The target is ribosome-binding factor A from Eubacteriales, a protein that helps the small ribosomal subunit mature. The site spans helices, strands and loops, with hydrophobic patches bordered by charged residues.

Target sequence: MPSNSNRIDRISEEVTRCLAELLPTVKDPRLSGPMLTVVRCEVTGDLRWCKVFLSVLGSYDEKQLKQGLKSASGFLRREVAHRLSLRYTPELIFVLDDSISRGAHISALINKLDIKPDEEDGNDADAQ

Starting design, an 87-residue minibinder: SLSRRERILRMMARKALRVFRASMEKILRAYRKRAARRKTRRLRRLAEEVIEEVFRPYLEVARRALYSEEAERELREIKEEYVRRLN

In silico complex, binder last:
């Protein structure tokens, strides 16, 4: 079997499956509001970094979410290393992937309805 | 006895339903606040469109990540409930 790129792809797939099972078990309140789904992981060719692409559903504060993910990263790295029997685990970089969630689009739609209590739209001349 | 994976998937399904319902409550609240000033066909149509657009990603997660026809069905039932509550 195959070149170094195939080995990196296999590692990336294994890390994806591992993190998909681990991330839901993290009990940090900063991660508890939205639905988080691991879309894929990409390990860099030098094996120093792993980009973890996450889909996020529901309301969230991006700064708080990123802080919670940073806080959880040590635990996630240790568990990945343990489950995959890796001597060295790449550092995790979390990337919010909007491809499934459409989160920016959905947030814009919700804001059109003026979720905040004191905001009003103008009168509408529509027929009933 | 459920495997660890099955328990995690069930936990994720329950969370998806909970988070989706929270989004639906926000939409209904925003709609009702505006409708209290002036209820129009256009406002109702916009709220229905927002509900549908929010629903689609949850359906995709239930199907592609959770592999749960039950979660798909429950999401649809919640969506239909909130569409009816627009009146």
């Amino acid at each position: 079997m195959p070149s170094n790129s195939n080995r990196i792809d296999r590692i990336s797939e294994e890390v994806t499956r591992c993190l998909a099972e681990l991330l839901p078990t993290v009990k940090d309140p900063r991660l508890s509001g939205p639905m988080l789904t691991v879309v894929r992981c990409e390990v860099t060719g030098d094996l120093r970094w792993c980009k973890v692409f996450l889909s996020v559903l529901g309301s969230y504060d991006e700064k708080q979410l990123k802080q919670g993910l940073k806080s959880a990263s040590g635990f996630l790295r240790r568990e990945v290393a343990h489950r995959l029997s890796l001597r060295y685990t790449p550092e995790l970089i979390f990337v919010l992937d909007d491809s499934i969630s459409r989160g920016a689009h959905i947030s814009a739609l919700i804001n059109k309805l003026d979720i905040k209590p004191d905001e009003e739209d103008g009168n509408d001349a529509d027929a009933q | 006895s459920l495997s660890r994976r099955e328990r995690i998937l069930r936990m994720m399904a329950r969370k998806a339903l909970r988070v989706f319902r929270a989004s639906m409550e926000k939409i209904l609240r925003a709609y009702r606040k505006r409708a209290a000033r002036r209820k129009t066909r256009r406002l109702r149509r916009l709220a229905e469109e927002v509900i549908e657009e929010v629903f689609r990603p949850y359906l995709e997660v239930a199907r592609r990540a959770l592999y749960s026809e039950e979660a798909e069905r429950e999401l649809r039932e919640i969506k239909e409930e909130y569409v009816r509550r627009l009146n």

The binder meets this site with two helices. Helix 1 runs past target P24 and M35 toward L113, while helix 2 lies against target L57, I106 and L109. All structures and binding outcomes here are computed predictions, not measurements.

Round 1 tests K26R/E53T. Binder K26, in helix 1, hydrogen-bonds to target S59, while E53, in helix 2, forms a salt bridge with target R102 and touches L109. If this pair is engineered in, the target is predicted to find the binder a far looser partner. No reliable pose emerges. Losing the salt bridge may contribute, but the two replacements cannot be separated.

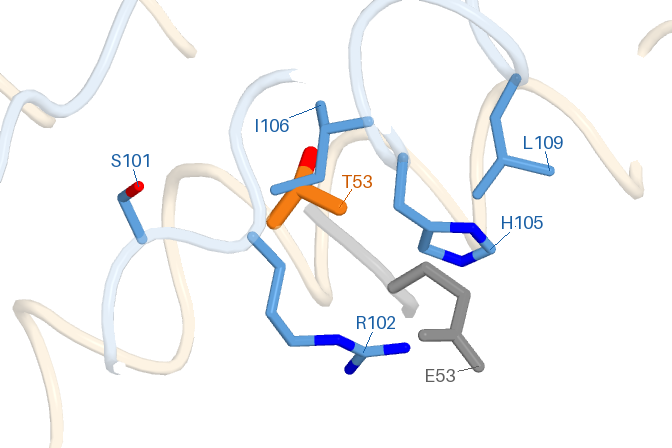
E53T near target R102 and L109, with the old side chain gray, the new one orange and target residues blue. Dashes in these pictures mark polar contacts in a single prediction; the text follows the consensus of the predictions, so the two can differ.

Round 2 tests K15R/V54A. Binder K15 hydrogen-bonds to the backbone of target S32 and P34 and rests on M35; binder V54 meets target I106. With both applied, predicted binding is reduced. The placement is uncertain, but arginine may fit that backbone less well, or alanine may leave I106 uncovered.

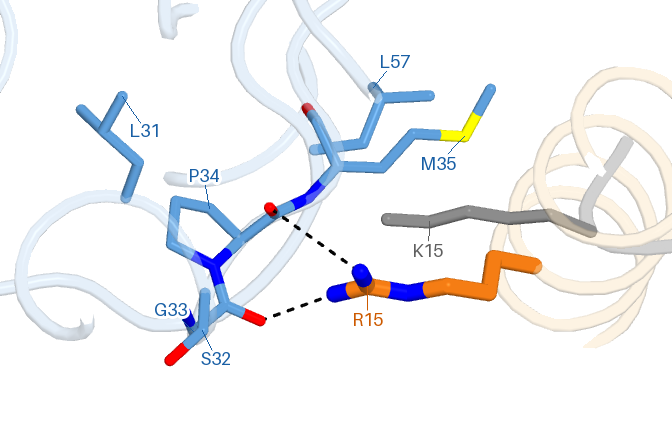
K15R beside target S32, P34 and M35.

Round 3 tests Y58R in helix 2. The tyrosine lies against target L57 and hydrogen-bonds to the backbone of G58. The variant is modelled as a severely compromised binder, with no dependable pose. A flexible, charged side chain probably cannot replace a ring that both covers a leucine and positions a hydroxyl group.

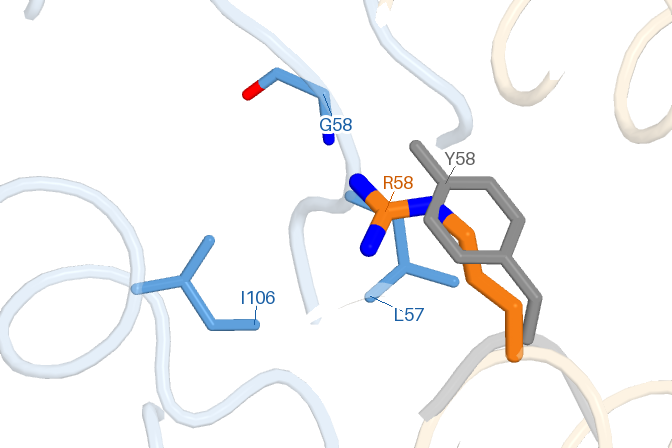
Y58R beside target L57 and G58.

Round 4 tests I27M in helix 1, where isoleucine only grazes target I110 and L113. Given this replacement, the model expects greatly diminished binding. The new contacts are unresolved, and the faint old ones do not explain so large a loss.

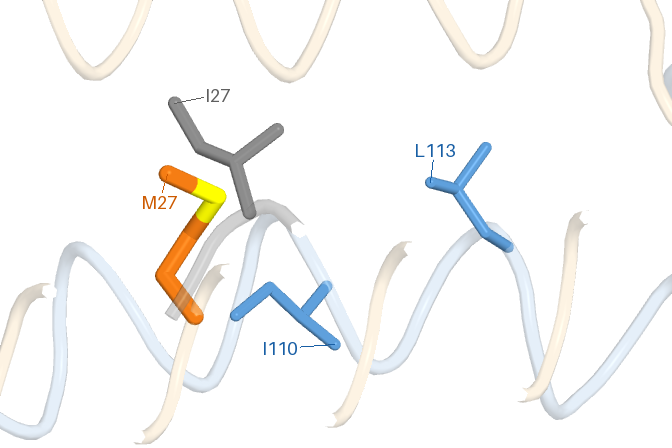
I27M near target I110 and L113.

Round 5 tests P57F in helix 2, where proline sits against target S101. The prediction is that it makes the design bind far worse. The geometry is uncertain, though an aromatic ring may be too bulky for a spot occupied by compact proline.

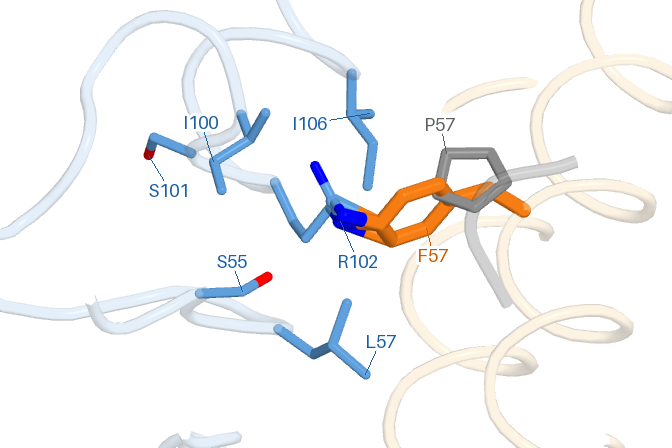
P57F among target L57, I100 and S101.

Round 6 tests R4L/K33L in helix 1. Binder R4 lies near the like-charged target R83, and K33 has no lasting contact. With these leucines built in, the target is expected to find a looser partner. The binder cannot be placed reliably, and any relief of repulsion brings no net benefit.

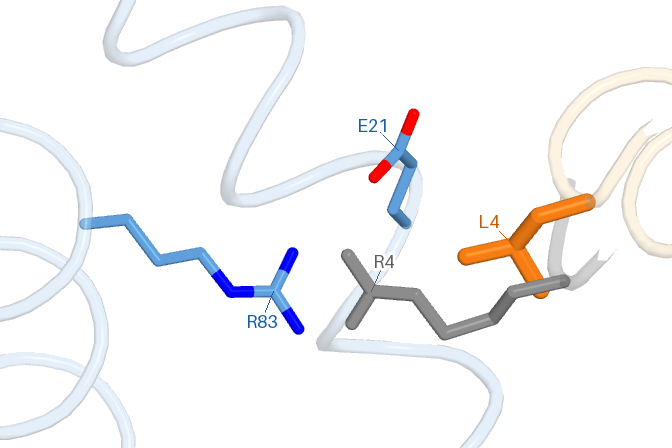
R4L near target E21 and R83.

Round 7 tests A16E in helix 1, where alanine rests on target M35. With A16E applied, computed binding is sharply reduced. No clear pose results, but pressing a carboxylate against methionine would plausibly cost hydration without supplying a charge partner.

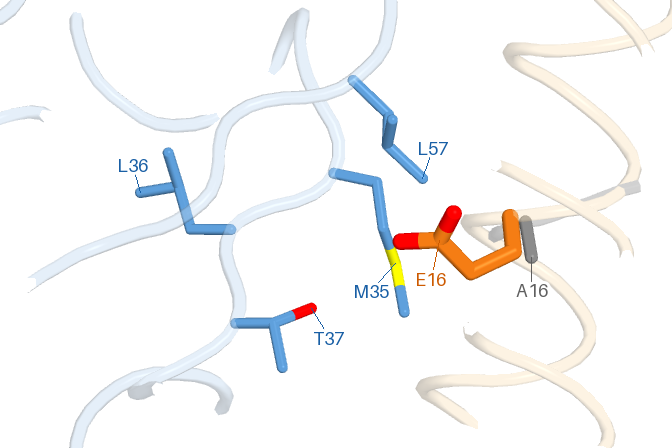
A16E beside target M35 and L57.

Round 8 tests K15Y/K33A. Binder K15 engages target S32, P34 and M35, whereas K33 has no regular partner. The variant is predicted to be a much poorer binder, and its placement is unsettled. As in round 2, losing lysine's backbone hydrogen bonds is a possible cause, though neither round isolates it.

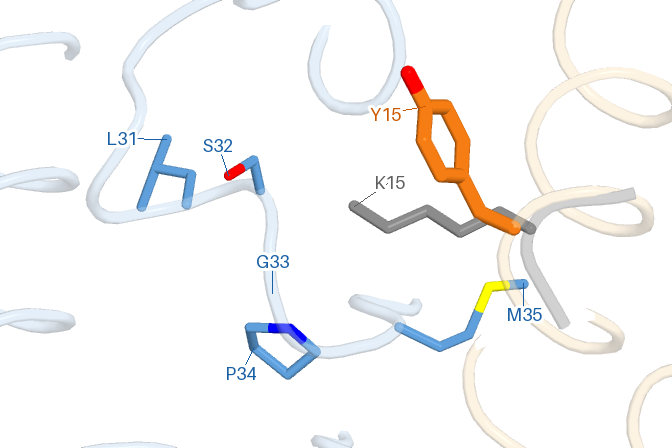
K15Y beside target S32, P34 and M35.

Round 9 tests V19A/L43R. Binder V19, in helix 1, brushes target G33 to M35, L57 and G58; binder L43, in helix 2, brushes target L113. Given this pair, the model expects diminished binding. The arginine hydrogen-bonds to the backbone of target L113, touches I115 and forms a salt bridge with E120, but alanine has no stable contact, and binder K15 loses its hold on target S32, P34 and M35. Those losses apparently outweigh the gains.

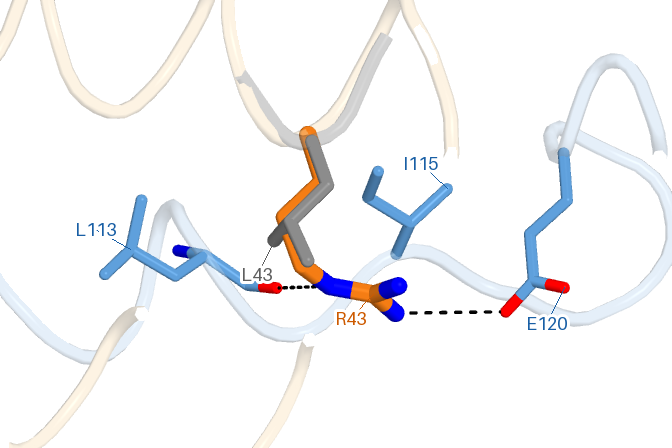
L43R with target L113, I115 and E120.

Round 10 tests V19S alone, at the same lightly touching valine. It is predicted to make the design bind worse, and yields no trustworthy pose. Together with round 9, this suggests that valine's hydrophobic bulk supports the interface near target M35 and L57.

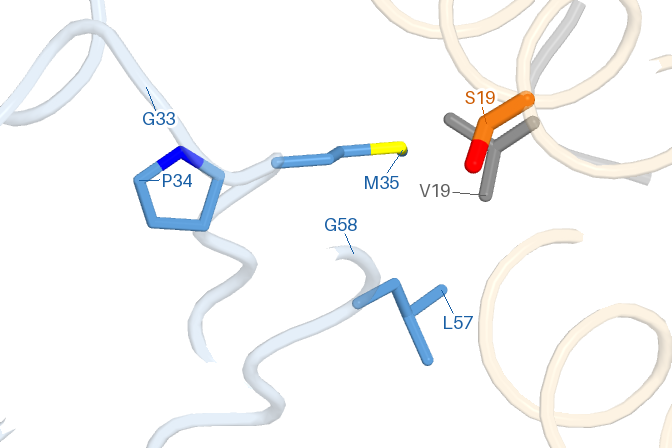
V19S near target P34, M35 and L57.

Round 11 tests L43M/V61Q in helix 2. Binder L43 skims target L113, and V61 presses on target L57. With both engineered in, the predicted partnership is far looser. The new contacts are unknown; polar glutamine may suit the leucine poorly, although the methionine could also contribute.

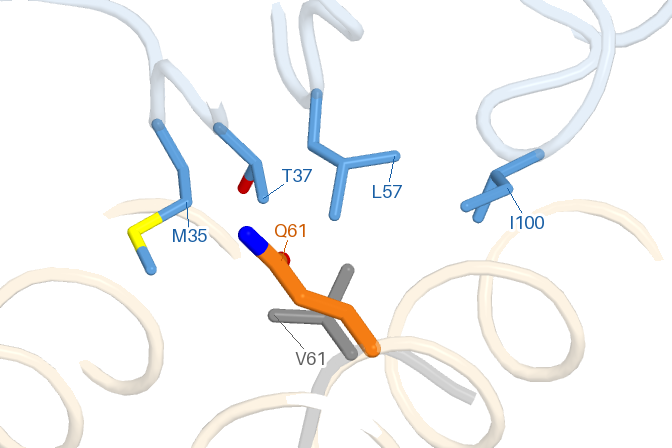
V61Q near target L57 and I100.

Round 12 tests R4E/P57Y. Binder R4 is close to target R83, and P57 contacts target S101. With the pair applied, modelled binding is greatly reduced, and no firm pose is found. As in round 5, an aromatic ring at binder position 57 may crowd the interface, whatever the charge reversal offers.

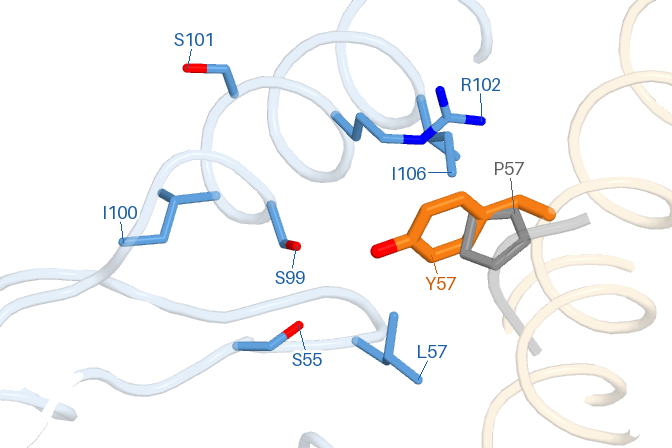
P57Y among target L57, I100 and S101.

Round 13 tests T40S/R56Q, still on the starting design. Binder T40, in a loop, grazes target D124 and D126; R56, in helix 2, sits near the positive target R102. The variant is modelled as an improved binder and becomes the current lead. Serine lightly touches target I115, and glutamine has no persistent contact. Relief of charge repulsion is a likely reason, though neither replacement is tested alone.

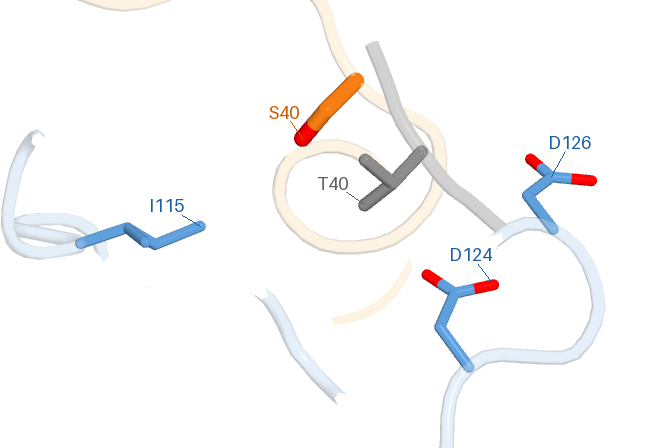
T40S with target I115, D124 and D126.

Round 14 tests A30E/P57A. In the current lead, A30 meets target I110, and P57 nestles against target L57, I100 and S101. Given these replacements, expected binding is diminished. Glutamate keeps the I110 contact, but alanine only skims the target, and binder K26 trades its hydrogen bond to target S59 for contact with I110. Thinner packing at binder position 57 may be part of the cost.

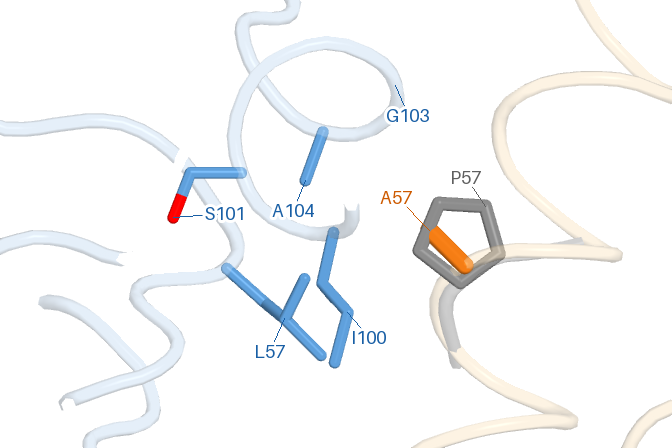
P57A near target L57, I100 and A104.

Round 15 tests A16L/K26E. Binder A16 touches target M35, while K26 hydrogen-bonds to target S59 and leans on I106. The pair is predicted to make the design bind better, and is carried forward. Leucine stays on M35, while glutamate only brushes S59 and I106. Fuller hydrophobic cover of the methionine would fit the contrast with A16E, but K26E may share the credit.

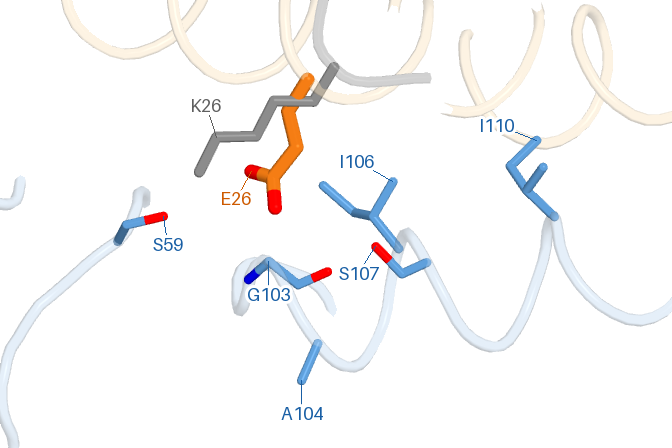
K26E near target S59 and I106.

Round 16 tests R5M/L46F. Binder R5, in helix 1, forms a salt bridge with target E21; L46, in helix 2, just reaches target L113. If both are introduced, the target is predicted to find a much looser partner than the current lead. Methionine touches E21 without pairing charges, phenylalanine meets target K112 and L113, and binder P57 loses contact with target L57. Either the missing salt bridge or displacement by the ring could be responsible.

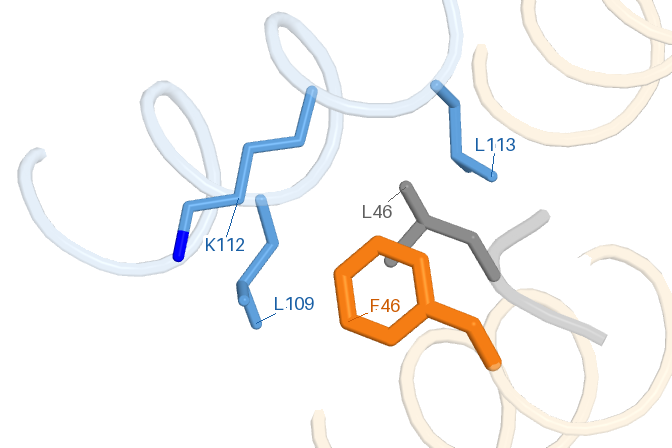
L46F beside target K112 and L113.

Round 17 tests P57L/Y58L. Both binder residues rest on target L57, and the tyrosine also bonds to the backbone of target G58. With both applied, predicted binding falls steeply. The pose shifts: the leucine replacing proline meets target H105, while its neighbour keeps target L57 but lacks the hydrogen bond. Hydrophobic character alone seems insufficient here.

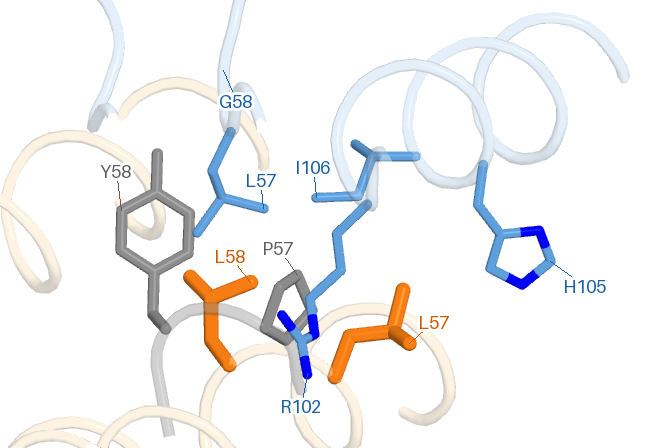
P57L/Y58L with target L57, G58 and H105.

Round 18 tests K39P, at a binder loop residue with no consistent target contact. The variant is modelled as roughly equivalent to the current lead and is not kept. Proline finds no partner either, which probably explains the indifference.

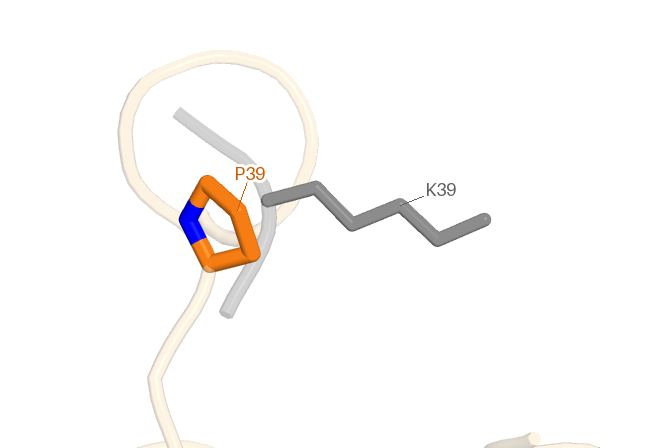
K39P, with no target residue near enough to draw.

Round 19 tests A65F in helix 2, where alanine scarcely reaches target T37. Given A65F, the model expects improved binding, and the replacement is kept. The ring lies against target T37, V39 and I100, and binder V61 gains contact with I100 too. Phenylalanine likely covers a largely nonpolar patch that alanine is too short to use.

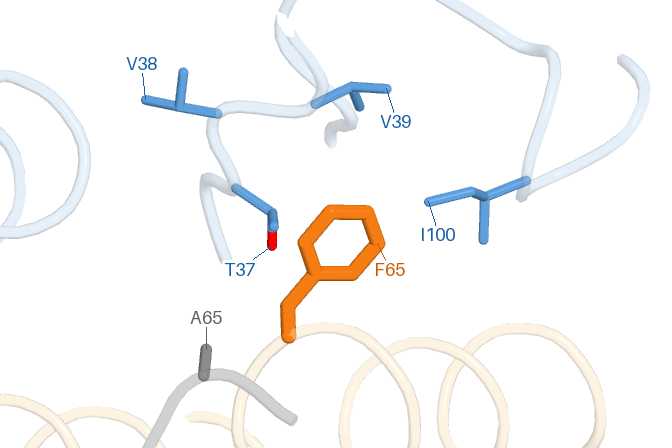
A65F with target T37, V39 and I100.

The best design overall carries A16L/K26E/T40S/R56Q/A65F and is predicted to bind far better than the start, with a confidently modelled interface.

Final sequence: SLSRRERILRMMARKLLRVFRASMEEILRAYRKRAARRKSRRLRRLAEEVIEEVFQPYLEVARRFLYSEEAERELREIKEEYVRRLN

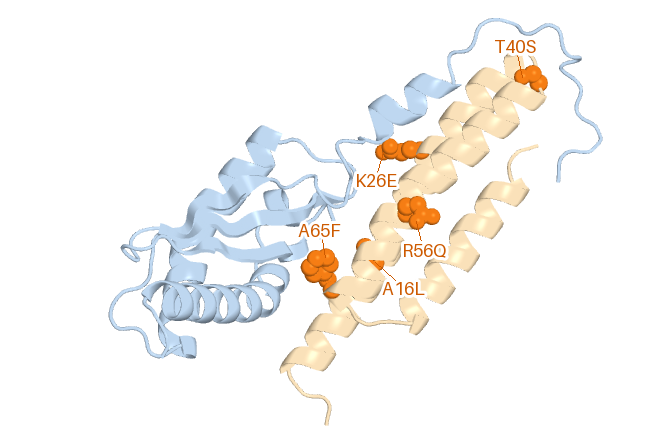
The final complex, with the target pale blue, the binder pale orange and side chains that differ from the start as orange spheres.

For this target, the predictions favor a long hydrophobic contact held in register by hydrogen bonds. On helix 1, binder I8, M11, M12 and L16 cover target P24 and M35, with lysine at 15 bonding to the target backbone and valine at 19 alongside. On helix 2, they favor compact proline at 57, tyrosine at 58, nonpolar valine at 61 and an aromatic ring at 65, together covering target L57, I100, T37 and V39. Binder I27, A30, L43, L46 and V50 extend the nonpolar contact along target I106 to I115.

At the edges, the predictions favor complementary polar groups. In the final model, binder R5, R34, E53 and E60 pair with target E21, D114, K112 and R102 respectively, binder E26 hydrogen-bonds to target S59, and position 56 is neutral. They argue against charged replacements at binder 16 and 58, aromatic bulk at 57, a smaller residue at 19 and methionine at 27, and against new peripheral contacts that come at the expense of established ones.